# Designing a nanobody against deoxyuridine 5'-triphosphate nucleotidohydrolase

The target is deoxyuridine 5'-triphosphate nucleotidohydrolase from Pseudomonadota: MKSVDLKILDARMREYLPAYATPGSAGLDLRACTEASLVIEPGQTVLVPTGLAIHIGDPRYAAMILPRSGLGHKHGIVLGNLVGLIDSDYQGQLMVSTWNRGTQPFTLDPMERLAQLVIVPVQQVAFNVVEDFDASERGAGGFGSTGRG

The starting nanobody, numbered sequentially along its chain: QVQLVESGGGSVQAGGSLRLSCAASGNISSIQVFGWFRQAPGKEREGVAALLTGGGRTYYADSVKGRFTVSLDNAKNTVYLQMNSLKPEDTALYYCAAVGADRQPDLFRAKDYEYWGQGTQVTVSA

The two are predicted to dock like this:
């Protein structure tokens, strides 16, 4: 299992540390680390602190902040940046850009589960600039699509 | 578009206090973070304080924690920086900055802020 450093920025989060719910869970809950309830009006985007920071430290991995399916489907609560991409060298507080795409106000209570964090492998690349690609069966209309067989 | 106009700078003796104001206008409903930065001559611009507009949570650089307080008056769309127990090291040009949270902003990194005021000078004499 990969190890990722976690910094607790708000002492309350010691009671709410993210954990995988089952062996097959892909995501870790992120919670609204706020002092009081927030009303998010239709169309509004609000940046919500989580009280936590992570440091991946390994450029072969990144983290993604994703909406919770229940909040998104039932209440229209999604992310204003659609997906929060967390680079491996980012060490600041994890923040959730929370967008109410619905038609009703949504009340977000303190410590409510708001989003989920997923650690994913990523591949950095270097580009080799070319004039043309080598031909392939797929190509721009594919040699293979006209092949004989 | 968002416009930010700072005021309240001036000269003060060490141990004194100043309150800076930042009047925000334009499409301010999109702003998710207000920040205060400062730049002393020959130094890089550094973050001093930040405020999240949702919920009003505040953050401070270690060098000013306990001495500076950032606040927002929503009715006036004005951000304040109350600076107490000022030191000569606090002498700098102070900037108000703002951003809508399109990415994960580092609250104290100037490159992550979209809108900037022109600055107001604070001078603290020994």
């Amino acid at each position: 299992m990969k190890s990722v450093d976690l910094k607790i920025l708000d002492a309350r989060m010691r009671e709410y540390l993210p954990a995988y719910a089952t062996p097959g869970s892909a995501g870790l809950d992120l919670r609204a680390c706020t002092e009081a309830s927030l009303v998010i009006e239709p169309g509004q985007t609000v940046l919500v602190p989580t009280g936590l920071a992570i440091h991946i430290g390994d450029p072969r991995y990144a983290a993604m902040i994703l909406p919770r399916s229940g909040l998104g489907h039932k209440h229209g609560i999604v992310l204003g940046n659609l997906v929060g991409l967390i680079d491996s060298d980012y060490q600041g507080q994890l923040m959730v850009s929370t967008w109410n795409r619905g038609t009703q106000p949504f009340t977000l209570d303190p410590m409510e589960r708001l989003a989920q964090l997923v650690i994913v492998p990523v591949q950095q690349v270097a580009f080799n600039v070319v004039e043309d690609f080598d031909a392939s069966e797929r190509g721009a209309g594919g040699f293979g699509s006209t092949g004989r067989g | 578009q968002v416009q930010l106009v700072e005021s309240g700078g001036g000269s003060v003796q060490a141990g004194g206090s100043l309150r800076l104001s930042c009047a925000a206008s334009g499409n301010i409903s999109s702003i998710q973070v207000f920040g205060w930065f400062r730049q002393a001559p020959g130094k890089e611009r550094e973050g001093v304080a930040a405020l999240l507009t949702g919920g009003g949570r505040t953050y401070y650089a270690d060098s000013v924690k306990g001495r500076f307080t950032v606040s927002l008056d929503n009715a006036k769309n004005t951000v304040y920086l109350q600076m107490n127990s000022l030191k000569p090291e606090d002498t700098a040009l102070y900037y108000c900055a703002a951003v809508g949270a399109d990415r994960q902003p580092d609250l104290f990194r100037a490159k992550d802020y979209e809108y900037w005021g022109q600055g107001t000078q604070v001078t603290v004499s020994a």

All structures and outcomes here are computed predictions, not measurements.

## Variant 1

Problem: Is swapping G to S at position 54 predicted to bind the target more firmly than the starting design, our first reference?

Solution: No, less firmly. In CDR2, G54 grazes target L38, V46 and L47. With serine, the binder cannot be placed reliably, perhaps because this spot needs glycine's smallness or flexibility.

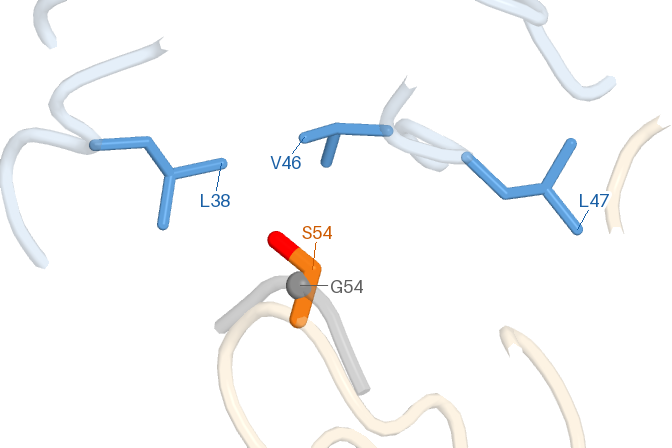
G to S at position 54 beside target L38, V46 and L47, with the old residue gray, the new orange and the target blue. These views use one predicted model apiece and draw its polar contacts as dashes; a bond that most other predictions lack is treated as absent in the text.

## Variant 2

Problem: What happens to binding with G to V at position 54, A to N at 101 and Q to W at 104?

Solution: Predicted binding deteriorates. In the reference's CDR3, A101 rests against target L47, while Q104 meets target I86 and M95 and hydrogen-bonds to the latter's backbone. Every swap adds bulk, but no dependable complex emerges to show which matters.

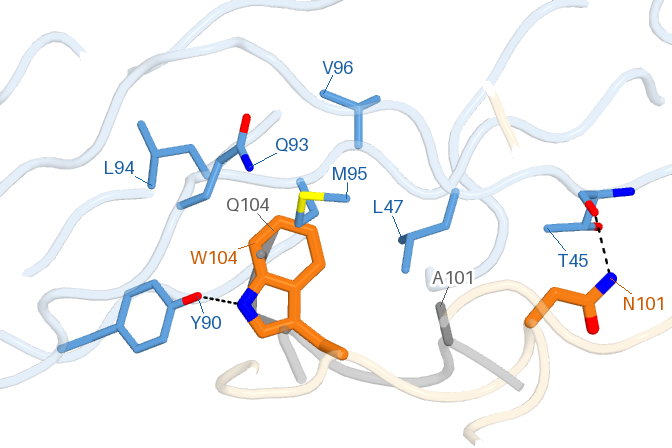
Q to W at position 104 and A to N at 101, near target L47, Y90 and M95.

## Variant 3

Problem: Does P to V at position 105 help or hurt?

Solution: It is predicted to help, and this variant becomes the reference. Proline leans on target L47; valine instead makes a backbone hydrogen bond to target Y90, and binder D106 settles against target G92. Removing proline's ring may let CDR3 sit more comfortably.

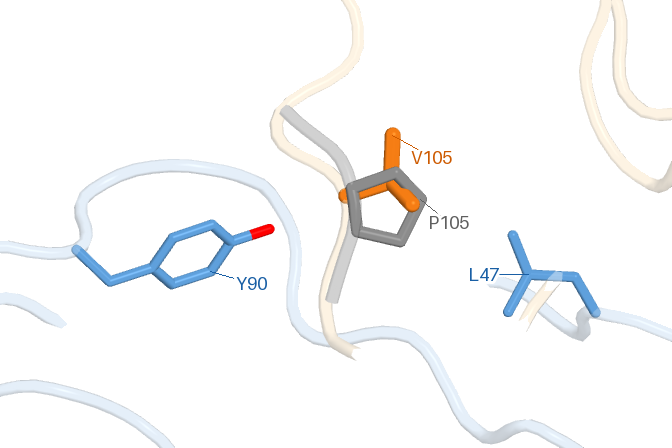
P to V at position 105, with target L47 and Y90.

## Variant 4

Problem: Will I to T at position 28 and V to L at 105 let the binder engage more strongly?

Solution: No, weaker engagement is predicted. Position 28, in CDR1, has no lasting target contact either way. Leucine keeps the backbone bond to target Y90, but binder D106 leaves target G92, possibly reflecting a shifted loop.

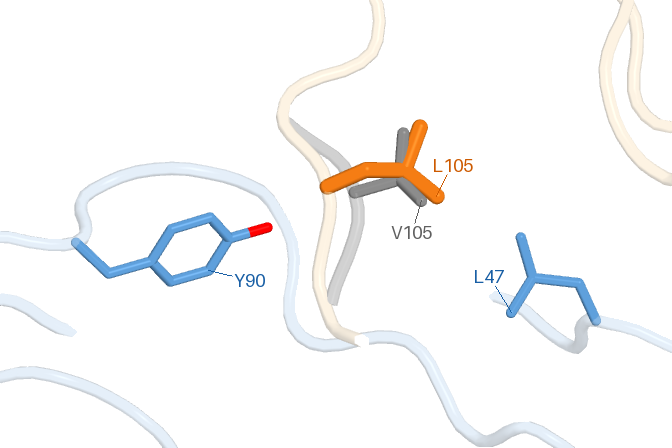
V to L at position 105, with target L47 and Y90.

## Variant 5

Problem: What is the expected binding outcome of V to I at position 33 with A to F at 101?

Solution: Likely comparable to the reference, which stays. I33 presses on target L47, which valine only brushed. F101 lies against target L47, M95 and S97 but lacks alanine's backbone bond to S97, and binder Q32 loses its hold on L47. Gains and losses may cancel.

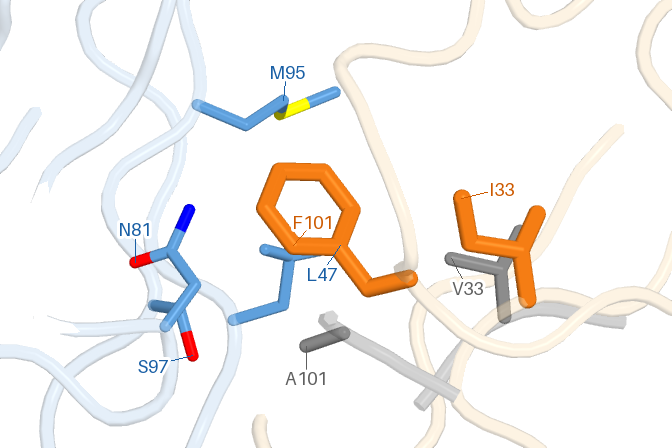
A to F at position 101 and V to I at 33, near target L47, M95 and S97.

## Variant 6

Problem: Does V to L at position 105, alone, leave the target bound more firmly?

Solution: No, less firmly in the prediction. The backbone bond to target Y90 survives, while binder Q32 loses its bond to the backbone of target L47. Valine's shorter, beta-branched side chain may suit this loop better.

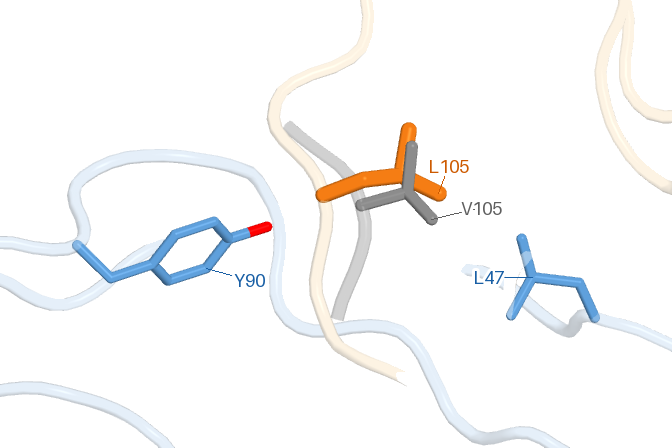
V to L at position 105, beside target L47 and Y90.

## Variant 7

Problem: What happens to binding when the binder carries L to W at position 107?

Solution: Predicted binding deteriorates sharply. L107, in CDR3, makes a hydrophobic contact with target M95. Tryptophan yields no trustworthy placement, suggesting that its large rings do not fit there.

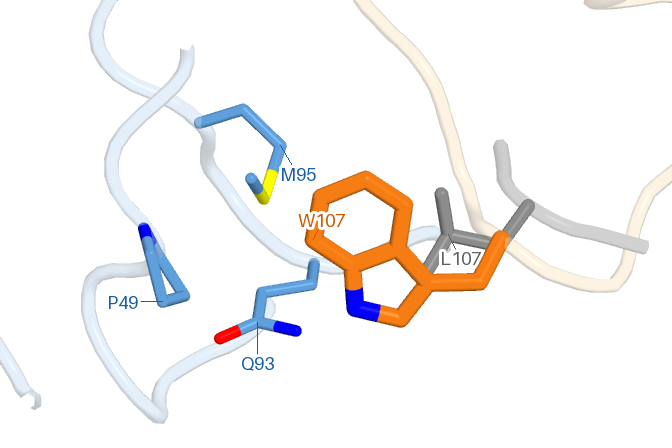
L to W at position 107, with target P49, Q93 and M95.

## Variant 8

Problem: Do L to V at position 52, R to Y at 57 and Y to F at 113 help or hurt?

Solution: They are predicted to hurt badly, leaving the binder's placement uncertain. In the reference, L52 touches target P49 and M95, R57 forms salt bridges with target D10 and E35, and Y113 has no stable contact. Shortening L52 might leave a gap, but its effect is not isolated.

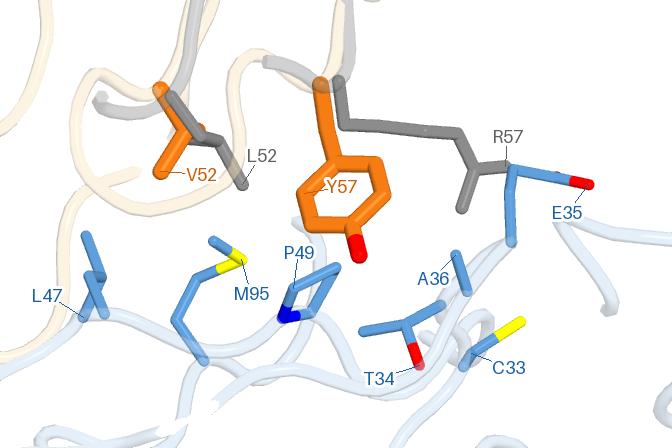
R to Y at position 57 and L to V at 52, near target E35, P49 and M95.

## Variant 9

Problem: Will L to F at position 52 and Q to W at 104 strengthen engagement?

Solution: No, modelled engagement is far weaker, with no reliable arrangement. Both original residues meet target M95, and binder Q104 also fits against target I86 and Y90. Two bulky aromatics may overcrowd this patch.

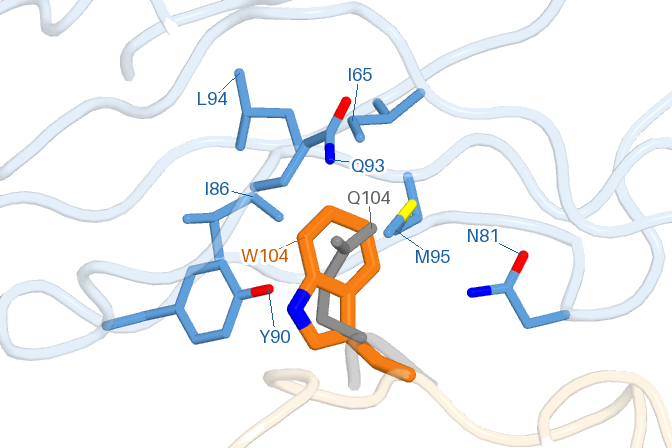
Q to W at position 104, overlaid on the reference pose near target I86, Y90 and M95.

## Variant 10

Problem: What binding outcome is expected from I to T at position 28 with V to P at 105?

Solution: Likely impaired relative to the reference. T28 makes no steady contact. The restored proline regains target L47 and keeps a backbone bond to Y90, so that bond alone cannot explain valine's advantage.

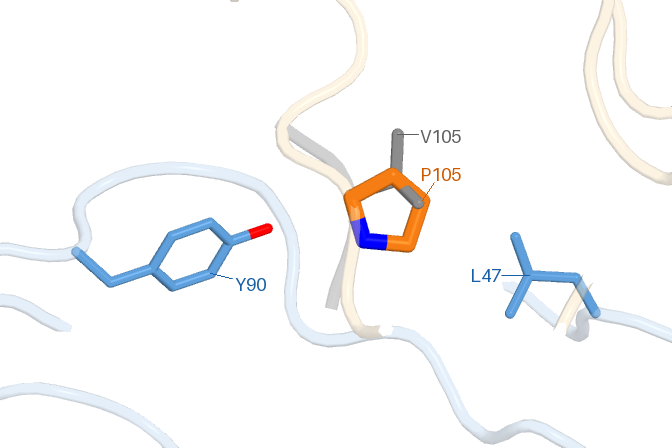
V to P at position 105, with target L47 and Y90.

## Variant 11

Problem: Do A to I at position 101 and L to Y at 107 leave the target held more firmly?

Solution: No, the predicted hold is much weaker. A101 normally meets target L47 and S97, and L107 meets target M95; the new contacts are uncertain. Variant 7 makes an aromatic at 107 suspect, though isoleucine may contribute.

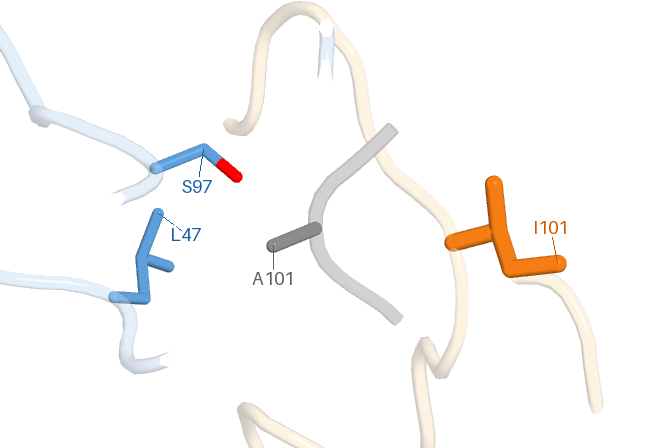
A to I at position 101, overlaid on the reference pose beside target L47 and S97.

## Variant 12

Problem: What happens to binding with A to L at position 101?

Solution: Computed binding deteriorates. Leucine still touches target L47 but loses the backbone bond to S97. Phenylalanine also lacks that bond in variant 5, where added packing may compensate; leucine gains no new partner.

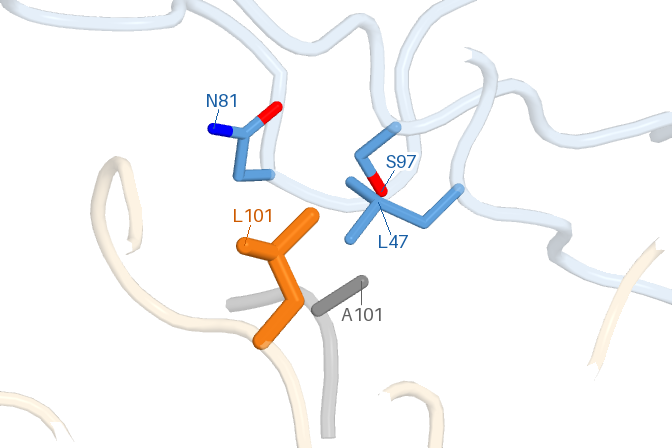
A to L at position 101, with target L47, N81 and S97.

## Variant 13

Problem: Do R to N at position 57 and Y to F at 59 help or hurt?

Solution: They help predicted binding, and both enter the reference. Position 57 gives up salt bridges to target D10 and E35 and a bond to C33's backbone, but escapes the like charge of target R12. Position 59 loses its hydrogen bond to target Q93. Both new residues settle against target P49, suggesting that packing here outweighs those polar contacts.

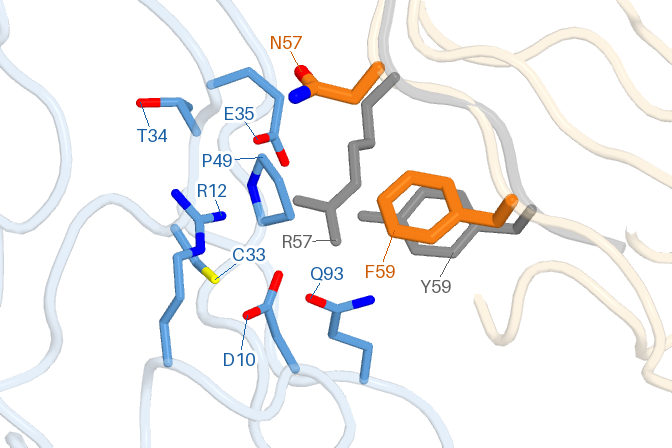
R to N at position 57 and Y to F at 59, near target D10, R12, E35, P49 and Q93.

## Variant 14

Problem: Will F to Y at position 59 and V to L at 105 let the binder engage more strongly?

Solution: No, far less strongly in the model. Tyrosine trades target P49 for the Q93 hydrogen bond. Leucine keeps its bond to target Y90, but binder D106 leaves target G92. New backbone bonds, from binder N57 to target C33 and binder D102 to target N81, apparently cannot compensate. Leucine alone does less harm in variant 6, so tyrosine probably contributes.

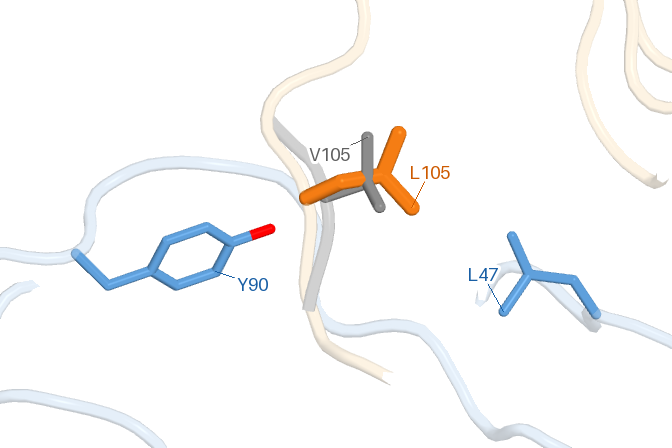
V to L at position 105, near target L47 and Y90.

## Variant 15

Problem: What binding outcome is expected from L to Y at position 52, F to K at 59 and D to R at 102?

Solution: Likely severely impaired, with no credible complex predicted. D102 only skims target N81, whereas L52 and F59 both cover target P49. More polar groups may suit that hydrophobic surface poorly.

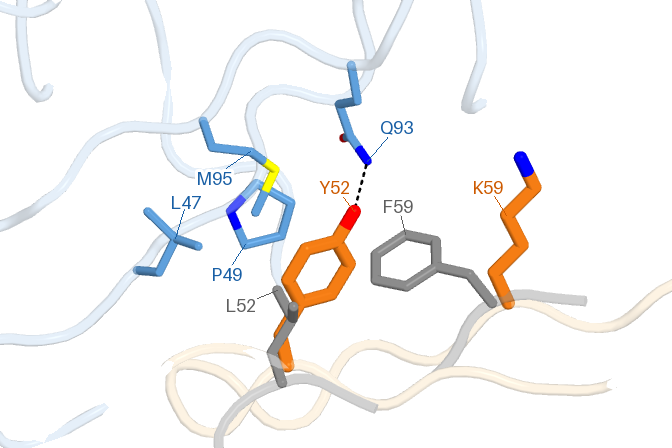
L to Y at position 52 and F to K at 59, near target P49, Q93 and M95.

## Variant 16

Problem: Does D to K at position 102 leave the target bound more firmly?

Solution: No, about as firmly by prediction, so the reference stays. Aspartate's faint contact with target N81 disappears, and lysine finds no lasting partner. Charge seems to matter little here.

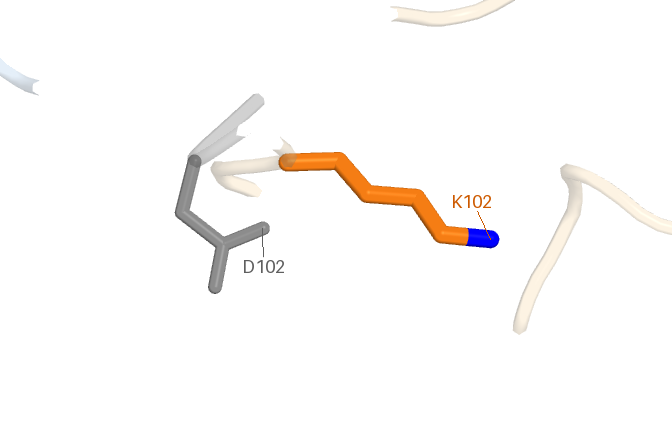
D to K at position 102, with no target residue close enough to draw.

## Variant 17

Problem: What happens to binding with I to T at position 28, N to F at 57 and D to K at 102?

Solution: Predicted binding improves, and all three swaps join the reference. F57 keeps target P49 and adds T34, while binder T28 and K102 lack steady contacts. Binder L52 shifts from target P49 to L47, and binder Q32 loses its bonds to the backbone of target T45 and L47. Broader aromatic packing is a plausible cause, though F57 is never tested alone.

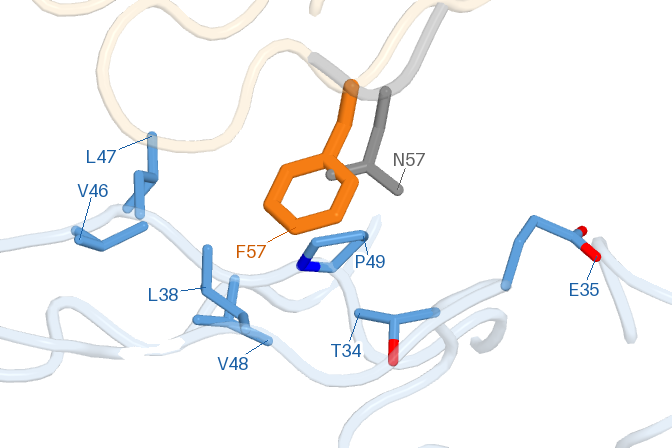
N to F at position 57, near target T34, L47 and P49.

## Variant 18

Problem: Do L to R at position 52 and L to P at 107 help or hurt?

Solution: They hurt predicted binding greatly, and no convincing placement remains. Both leucines rest on target M95, with L52 also reaching target L47. Arginine may bury a charge there, and proline may distort CDR3.

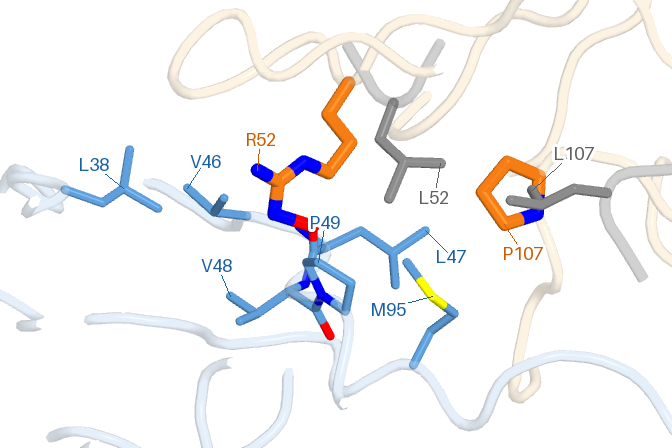
L to R at position 52 and L to P at 107, near target L47, P49 and M95.

## What the target wants

Variant 17 is the best design, predicted to bind far better than the start: QVQLVESGGGSVQAGGSLRLSCAASGNTSSIQVFGWFRQAPGKEREGVAALLTGGGFTFYADSVKGRFTVSLDNAKNTVYLQMNSLKPEDTALYYCAAVGAKRQVDLFRAKDYEYWGQGTQVTVSA

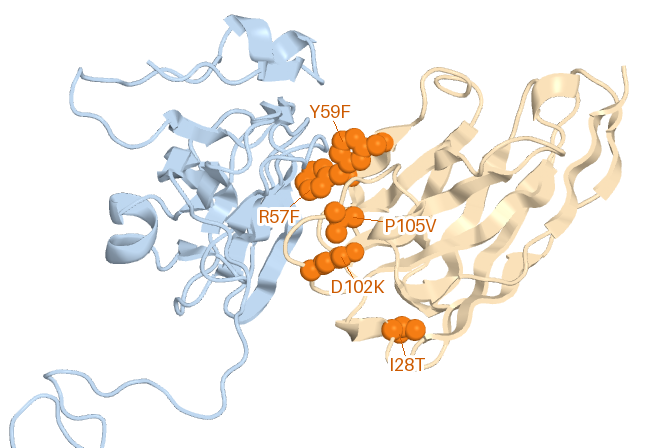
The final complex, with the target pale blue, the binder pale orange and side chains changed from the start as orange spheres.

This confidently modelled design carries T28, F57, F59, K102 and V105. In CDR2, the predictions favor hydrophobic packing: L52 on target L47 and M95, F57 on target T34 and P49, and F59 on P49.

In CDR3, they favor leucine at 107 against target M95 and valine at 105, whose backbone bonds to target Y90. Around these, binder R103 forms a salt bridge with target D87, Q104 meets target I86 and Y90, and D106 meets target G92. Binder position 102 tolerates either charge.

The predictions favor keeping binder G54 and A101, and avoiding leucine at 101 or 105, proline at 105 and tryptophan at 107. Replacing binder L52 or Q104 also looks risky, although that evidence comes only from combined swaps.